# Antibody Fv mutants against a Pseudomonadaceae DUF3509 domain-containing protein

Target sequence: MENPFKRISDVFQPDYNVNFCIEKPDGTILLTLTDAAGVAVKRFISASQWRDQQQLEQLITSLHYCLAIERGRELPRDSIAV

Starting Fv: VH: QVQLQESGPGLVKPSETLSLTCTVSGFSISSRSSHWVRQAPGKGLEWLGVISGSGSTYYNTPFTSRLTISVDTSKNQFSLKLSSVTAADTAVYYCARIRGIVFDHWGQGTLVTVSS VL: EIVLTQSPDFQSVTPKEKVTITCRASQSVGIELHWYQQKPDQSPKLLIKHADELESGIPSRFSGSGSGTDFTLTINSLEAEDAATYYCQQTYNGPLTFGQGTKLEIK

Computed backbone of the complex, before any changes:
């Protein structure tokens, strides 16, 4: 599995500052996505979510939904089951 | 001061279109997503949909065929049209602003009654 | 869609008592669970954001806890003005959903 944090950064860094903070010893990470208007997303990521490829992609899909809600961004077609 | 105010007819006939406008002051609607939420009398809250300042929309599934949300950034207003209404659409309609993924400001709500 | 189930639906309470309201999500929402208070004939008011962050201006007797699927709103010493309906709401995934509400009344 490729670096999961690089995967998340590659998806969102064109539009956002991507920050990861170690939250708990169990591998929980706090993800913060920030743009010029401030914090757009603040999300806990569990160890199982960033260690498992399927759960990582489900998390990325959920983050796109949050950005659609928070910033009015369109959902990527790749995040919808086709 | 951030304020949202719903306006529109309080009575709508069945099969017609419910139309509401939210007038916003204290911030630009182009900088935030704008939402409609409703509440049938004695019932819980139901999210209807969202519009961005650029006009992108996302509607709750039951409303995708009947709901249109639009924005007029020059008037700092956004609006709701719900077609083919029935008594089940009788509700208090709220407009709301999202900030930091939470609804931090709500309009006072307007009751729309669907009745012949 | 993520279903939020609150418990109890209704509770009659005495002032000064501790009140606990629960919200259970049908799938994990992380910490993307928020609490609103709605008094009769008023619009909802944000109380708690991101499970446990008290909104500015909300009395400290309100607190929230939980993550994943199980969340709790606590009122440590109930006051008469706290008679209202309380809703949890998730923003983890679409569509946005609210719990069915918990109505608190004063005995």
């Amino acid at each position: 599995m490729e670096n999961p944090f690089k995967r998340i950064s590659d998806v969102f860094q064109p539009d956002y500052n991507v920050n990861f903070c170690i939250e708990k010893p169990d591998g929980t990470i706090l993800l913060t996505l920030t743009d010029a208007a401030g914090v757009a997303v603040k999300r806990f990521i569990s160890a199982s979510q960033w260690r498992d490829q399927q759960q990582l992609e489900q998390l990325i899909t959920s983050l796109h939904y949050c950005l659609a809600i928070e910033r009015g961004r369109e959902l990527p077609r790749d995040s919808i089951a086709v | 001061q951030v304020q949202l105010q719903e306006s529109g007819p309080g009575l709508v006939k069945p099969s017609e279109t419910l139309s509401l406008t939210c007038t916003v002051s204290g911030f630009s609607i182009s900088s935030r997503s704008s939402h409609w939420v409703r509440q049938a009398p004695g019932k819980g809250l139901e999210w209807l949909g969202v519009i961005s300042g650029s006009g992108s929309t996302y509607y709750n599934t039951p409303f995708t065929s009947r709901l249109t949300i639009s924005v007029d950034t020059s008037k700092n207003q956004f609006s709701l049209k719900l077609s083919s209404v029935t008594a089940a659409d009788t509700a208090v309609y709220y407009c709301a602003r999202i900030r930091g993924i939470v609804f931090d400001h709500w309009g006072q709500g307007t009751l729309v009654t669907v009745s012949s | 869609e993520i279903v939020l189930t609150q418990s109890p639906d209704f509770q009659s309470v005495t002032p000064k008592e501790k009140v606990t309201i629960t919200c259970r999500a049908s799938q994990s929402v992380g910490i993307e669970l928020h609490w609103y208070q709605q008094k009769p004939d008023q619009s909802p008011k944000l109380l708690i954001k991101h499970a446990d962050e008290l909104e500015s201006g909300i009395p400290s007797r309100f607190s929230g806890s939980g993550s994943g699927t199980d969340f709790t709103l606590t009122i440590n010493s109930l006051e008469a003005e706290d008679a209202a309906t309380y809703y949890c709401q998730q923003t983890y995934n679409g569509p946005l959903t609210f719990g069915q509400g918990t109505k608190l009344e004063i005995k």

The site on this DUF3509 domain-containing protein combines a helical face, including Ser62, Tyr65, Cys66, Ile69 and Glu70, with a strand bearing Lys42, Arg43 and Phe44. Initially, the heavy chain gathers around Ile69 and Glu70, while the light chain reaches both helix and strand.

Binder residues carry H: or L: for heavy or light chain, target residues have no prefix, and numbering is sequential along each chain. All structures and binding effects described here are computed predictions, not measurements.

## 1. Mutant at H:Ser56

The change is asparagine in place of H:Ser56, a CDR-H2 residue that grazes Gly72 and Glu74. The prediction is about level with the starting design, which is kept. Asparagine rests against Glu74, apparently to little net effect.

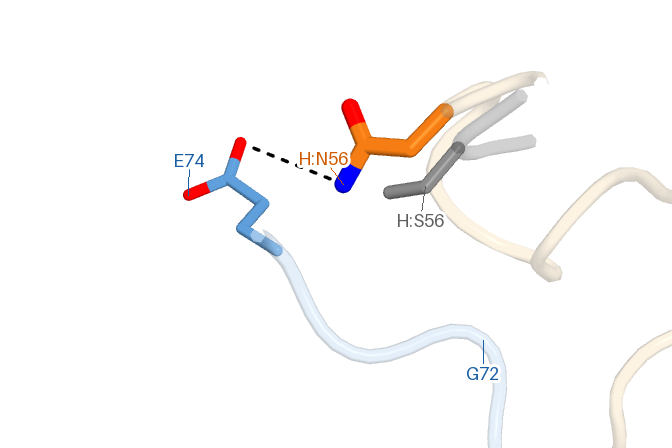
Asparagine (orange) in place of H:Ser56 (gray), with target residues Gly72 and Glu74 (blue). Each close-up shows one of several predicted models, with close polar atoms joined by dashes; only those that persist from model to model count as bonds in the text.

## 2. Mutant at H:Ser56 and H:Ile101

Asparagine in place of H:Ser56 now accompanies glutamine in place of H:Ile101. This CDR-H3 isoleucine lies against Cys66, Ile69 and Glu70, and its backbone hydrogen-bonds to Glu70. The modelled interface improves greatly, and both changes are carried forward.

H:Gln101 keeps the backbone bond, contacts Val41 and hydrogen-bonds to the Lys42 backbone, while H:Asn56 bonds to the Gly72 backbone. Since asparagine alone made little difference, glutamine probably drives the gain by linking strand and helix, though the two changes may cooperate.

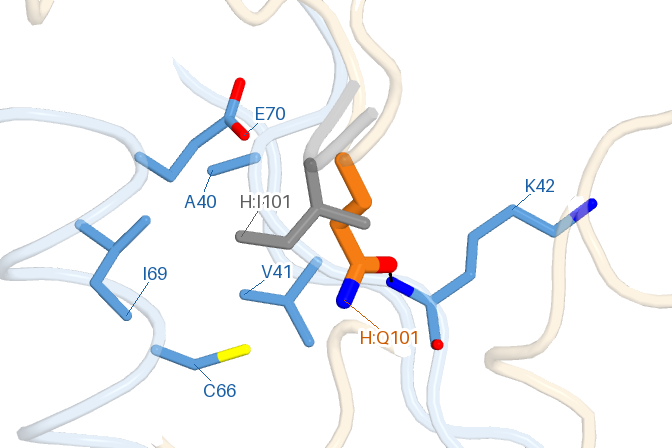
Glutamine in place of H:Ile101, with Val41, Lys42, Cys66, Ile69 and Glu70.

## 3. Mutant at H:Gln101

Arginine in place of H:Gln101 alters the residue spanning Val41, Lys42 and Glu70. It comes out far behind the best design so far in the prediction. Arginine bonds to the Ala40 backbone and touches Cys66, but the Val41 and Lys42 contacts disappear, as does some light-chain packing on Lys42 and Arg43. A longer, positive side chain may fit poorly beside this basic strand.

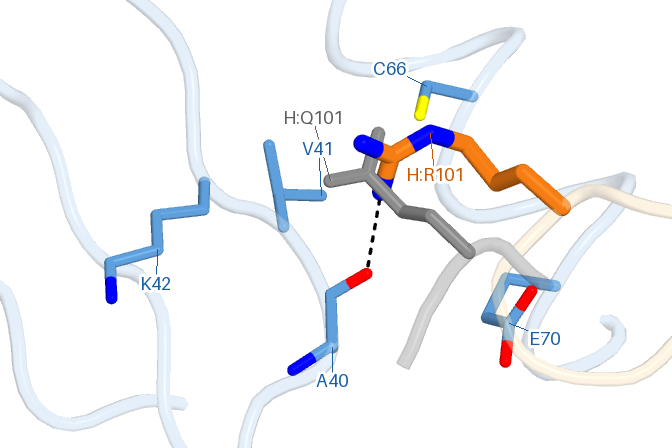
Arginine in place of H:Gln101, with Ala40, Val41, Lys42, Cys66 and Glu70.

## 4. Mutant at L:Tyr92

This mutant has aspartate in place of L:Tyr92 in CDR-L3. The tyrosine leans on Arg43, hydrogen-bonds to Gln49, and uses its backbone to bond with Arg43 and Ser62. The modelled interface deteriorates sharply.

Aspartate forms a salt bridge with Arg43 and bonds to Ser62, yet the Gln49 bond is gone and H:Gln101 trades its strand contacts for helix contacts. Charge pairing seems a poor substitute for the ring's reach and surface.

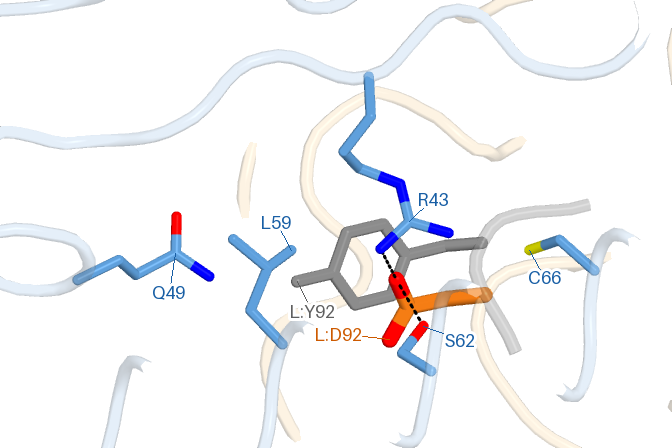
Aspartate in place of L:Tyr92, with Arg43, Gln49 and Ser62.

## 5. Mutant at H:Ser52 and L:Ile31

Glutamate goes in place of H:Ser52, which meets Gly72 from CDR-H2, and aspartate in place of L:Ile31, which meets Phe44 from CDR-L1. In the prediction, the pair comes out far behind. No reliable binding arrangement emerges. Crowding near Gly72 or a charge against Phe44 could be responsible, but the effects cannot be separated.

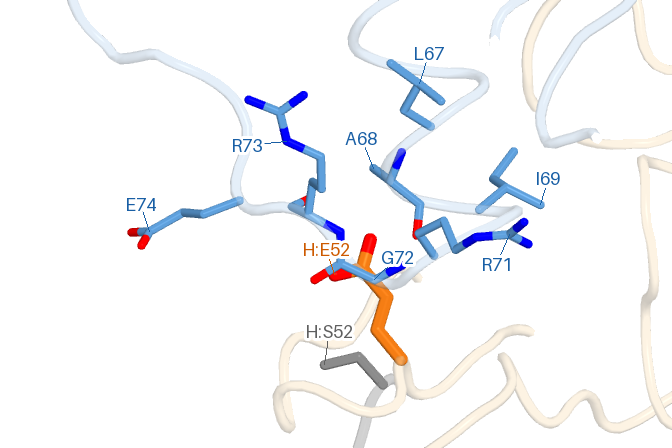
Glutamate in place of H:Ser52, overlaid on the earlier design's pose, with Ile69, Arg71, Gly72 and Glu74.

## 6. Mutant at H:Ile98

The change is lysine in place of H:Ile98, a CDR-H3 residue lying against Glu70 in the best design so far. A large deterioration of the modelled interface follows. Lysine only brushes Cys66 and forms no salt bridge with Glu70, while H:Ser33 loses its bond to the Ile69 backbone. The likely cost is an unpaired charge where packing is needed.

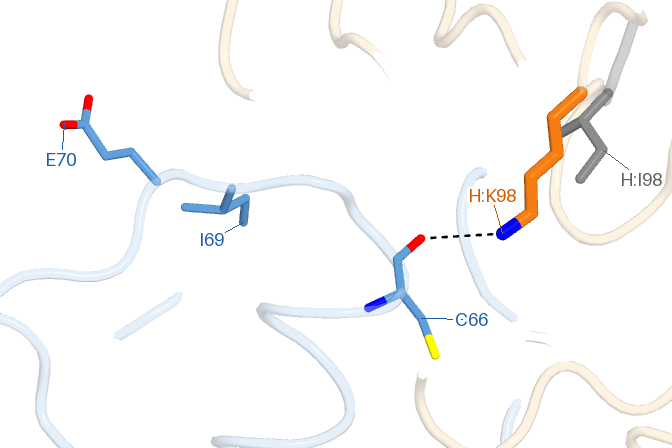
Lysine in place of H:Ile98, with Cys66, Ile69 and Glu70.

## 7. Mutant at H:Ser33 and L:Tyr92

Glycine in place of H:Ser33 is paired with asparagine in place of L:Tyr92. The CDR-H1 serine bonds to the backbones of Ile69 and Glu70, and the tyrosine engages Arg43, Gln49 and Ser62. This mutant comes out behind in the prediction.

The binder shifts, leaving the new residues with only backbone bonds, H:Gly33 to Glu70 and L:Asn92 to Ser62. H:Asn56 and H:Gln101 lose their bonds to Gly72 and Lys42, respectively, suggesting that one or both replaced side chains help position the Fv.

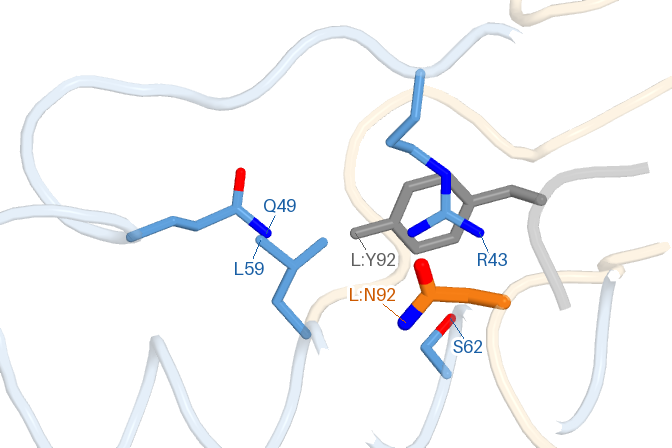
Asparagine in place of L:Tyr92, with Arg43, Gln49, Leu59 and Ser62.

## 8. Mutant at H:Gln101 and L:Pro95

Isoleucine returns in place of H:Gln101, the partner of Val41, Lys42 and Glu70, alongside histidine in place of L:Pro95, a CDR-L3 residue without consistent target contact. The modelled interface deteriorates markedly, and the binder's placement becomes uncertain. Isoleucine cannot make glutamine's side-chain hydrogen bond, and removing proline may also loosen the light-chain loop.

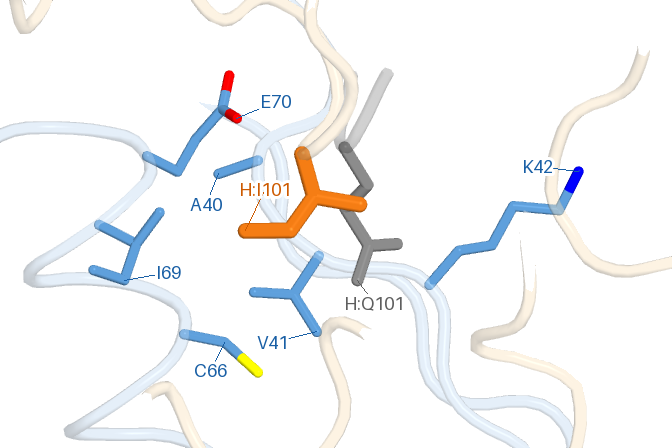
Isoleucine in place of H:Gln101, with Val41, Lys42, Cys66, Ile69 and Glu70.

## 9. Mutant at H:Gln101 and L:Asn93

Here tryptophan stands in place of H:Gln101, the link between strand and helix, and methionine in place of L:Asn93, which skims Ser62 and Tyr65 from CDR-L3. The combination falls far behind in the prediction. There is no dependable pose to inspect. Tryptophan may be too bulky, though methionine could also contribute.

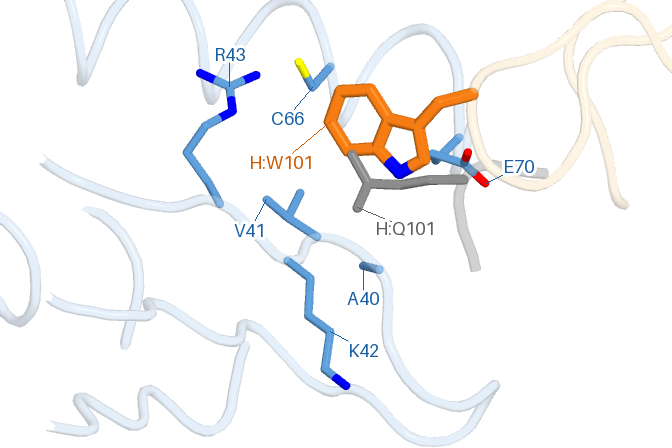
Tryptophan in place of H:Gln101, with Val41, Lys42, Arg43, Cys66 and Glu70.

## 10. Mutant at H:Ile98

Tyrosine in place of H:Ile98 changes a side chain that rests on Glu70. The modelled interface improves, making this the best design so far. H:Tyr98 covers both Ile69 and Glu70, and L:Asn93 gains a hydrogen bond to Ser62. The broad, uncharged ring probably fills the space against the helix more fully.

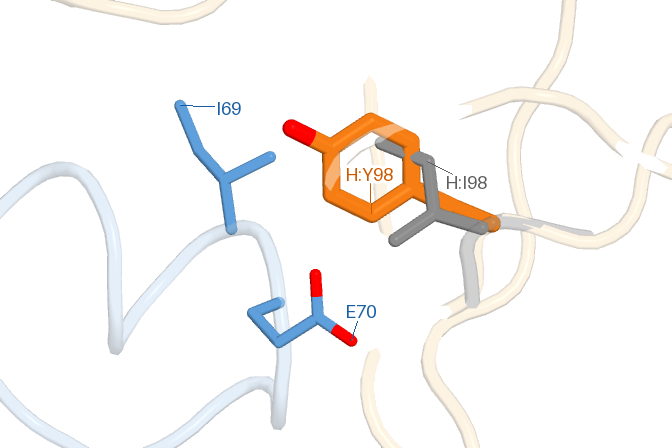
Tyrosine in place of H:Ile98, with Ile69 and Glu70.

## 11. Mutant at L:Ile31 and L:Thr91

The changes are phenylalanine in place of L:Ile31, which contacts Phe44, and isoleucine in place of L:Thr91, which grazes Arg43 and Cys66 from CDR-L3. The prediction is essentially unchanged, and neither is kept.

L:Phe31 reaches Thr28 and Ser46 as well as Phe44, while L:Ile91 makes only slight contact. Losses elsewhere, including the bond from H:Ser33 to Glu70, may offset the extra packing.

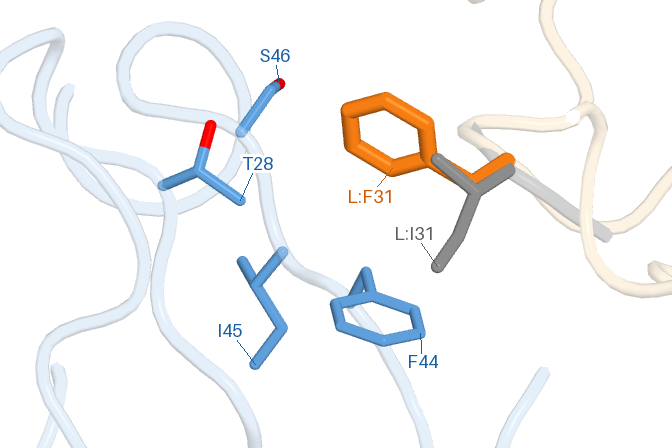
Phenylalanine in place of L:Ile31, with Thr28, Phe44, Ile45 and Ser46, and the old binder overlaid on the new pose.

## 12. Mutant at H:Gln101 and L:Ile31

Tyrosine in place of H:Gln101 comes with leucine in place of L:Ile31. The glutamine engages Val41, Lys42 and Glu70, and the isoleucine touches Phe44. The mutant comes out far behind in the prediction, with no trustworthy pose. Leucine is the milder change, so a ring at H:101 is the likelier cause, but neither is tested alone.

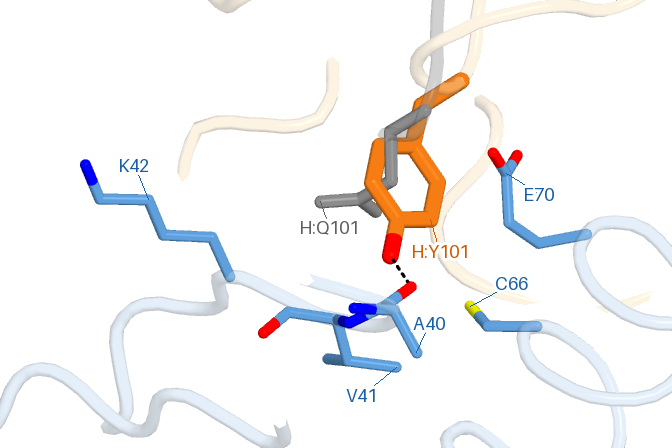
Tyrosine in place of H:Gln101, with Ala40, Val41, Lys42, Cys66 and Glu70.

## 13. Mutant at H:Tyr98

This mutant puts serine in place of H:Tyr98, which covers Ile69 and Glu70. The modelled interface deteriorates greatly. Serine makes no lasting contact with the target and is presumably too short to reach the helix.

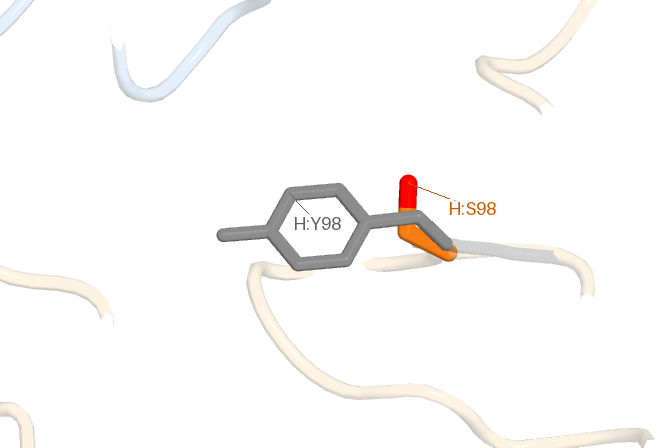
Serine in place of H:Tyr98, with the old binder overlaid on the new pose.

## 14. Mutant at H:Gly100 and L:Thr91

Valine goes in place of H:Gly100, whose CDR-H3 backbone bonds to Glu70, and serine in place of L:Thr91, which lightly touches Arg43 and Cys66. The pair comes out ahead in the prediction, and both changes are carried forward.

H:Val100 keeps the backbone bond and adds packing against Val39, while H:Tyr58 gains contacts with Tyr65 and Ile69. L:Ser91 remains peripheral. Valine's nonpolar contact is a plausible explanation, although no mutant isolates it.

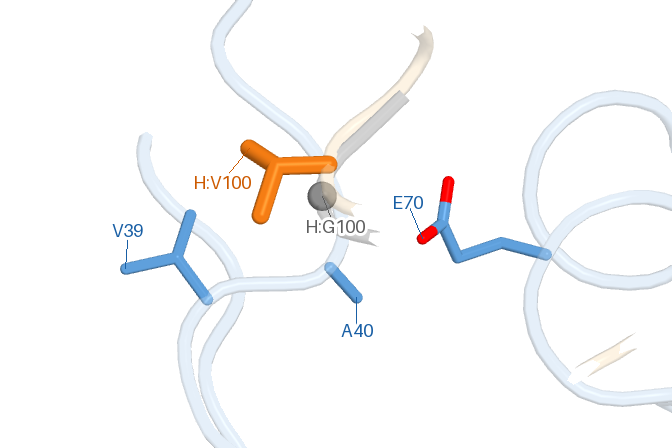
Valine in place of H:Gly100, with Val39, Ala40 and Glu70.

## 15. Mutant at H:Ser52

The change is alanine in place of H:Ser52, which now only brushes Arg71 and Gly72. The modelled interface holds about steady, so serine stays. Alanine makes the same faint contacts, suggesting that the hydroxyl contributes little.

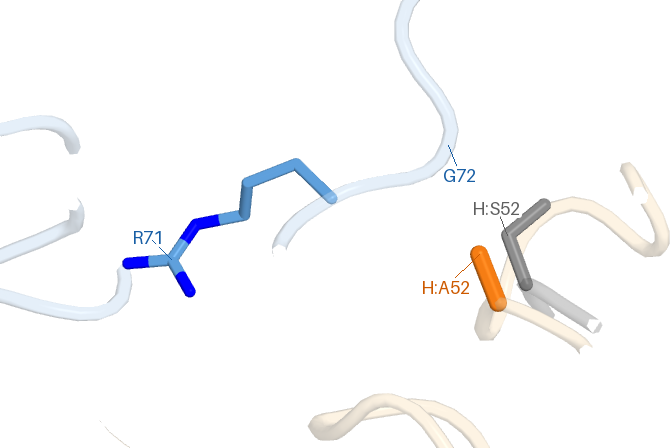
Alanine in place of H:Ser52, with Arg71 and Gly72.

## The resulting design and the target's preferences

Mutant 14 is the overall best, far ahead of the start in the prediction and with a confidently modelled interface. It differs from the start by H:Asn56, H:Tyr98, H:Val100, H:Gln101 and L:Ser91.

Final Fv: VH: QVQLQESGPGLVKPSETLSLTCTVSGFSISSRSSHWVRQAPGKGLEWLGVISGSGNTYYNTPFTSRLTISVDTSKNQFSLKLSSVTAADTAVYYCARYRVQVFDHWGQGTLVTVSS VL: EIVLTQSPDFQSVTPKEKVTITCRASQSVGIELHWYQQKPDQSPKLLIKHADELESGIPSRFSGSGSGTDFTLTINSLEAEDAATYYCQQSYNGPLTFGQGTKLEIK

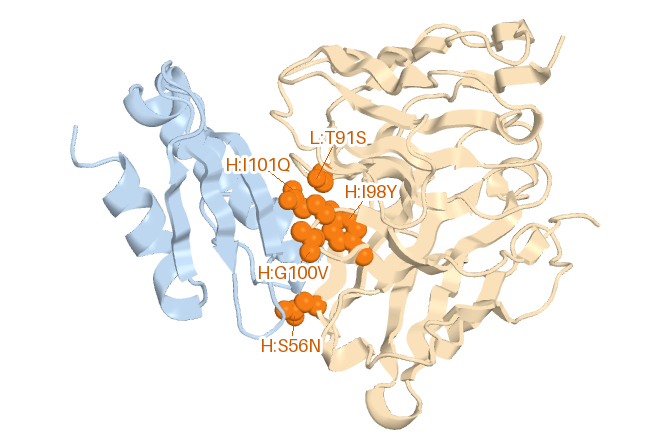
The whole final complex, with the target pale blue, the binder pale orange and side chains that differ from the start as orange spheres.

The predictions favor a CDR-H3 that holds helix and strand together. That means glutamine at H:101 to reach the Lys42 backbone, a large uncharged side chain such as tyrosine at H:98 against Ile69 and Glu70, and backbone bonds from H:100 and H:101 to Glu70. Valine at H:100 beside Val39 and asparagine at H:56 beside Gly72 are favored as parts of paired changes.

Around this core, the favored design keeps tyrosine at L:92 for Arg43 and Gln49, a hydrophobic residue at L:31 for Phe44, and salt bridges from L:Glu32 to Arg43 and L:Glu53 to Lys42. H:Val50, H:Tyr58 and L:Leu96 surround Ile69, whose backbone bonds to H:Ser33.

The predictions argue against arginine at H:101, lysine or serine at H:98, and aspartate at L:92. Aromatics at H:101 and acids at H:52 or L:31 also look unfavorable, though they appear only in double mutants. A nearby opposite charge is not sufficient reason to give up a well-packed side chain on this surface.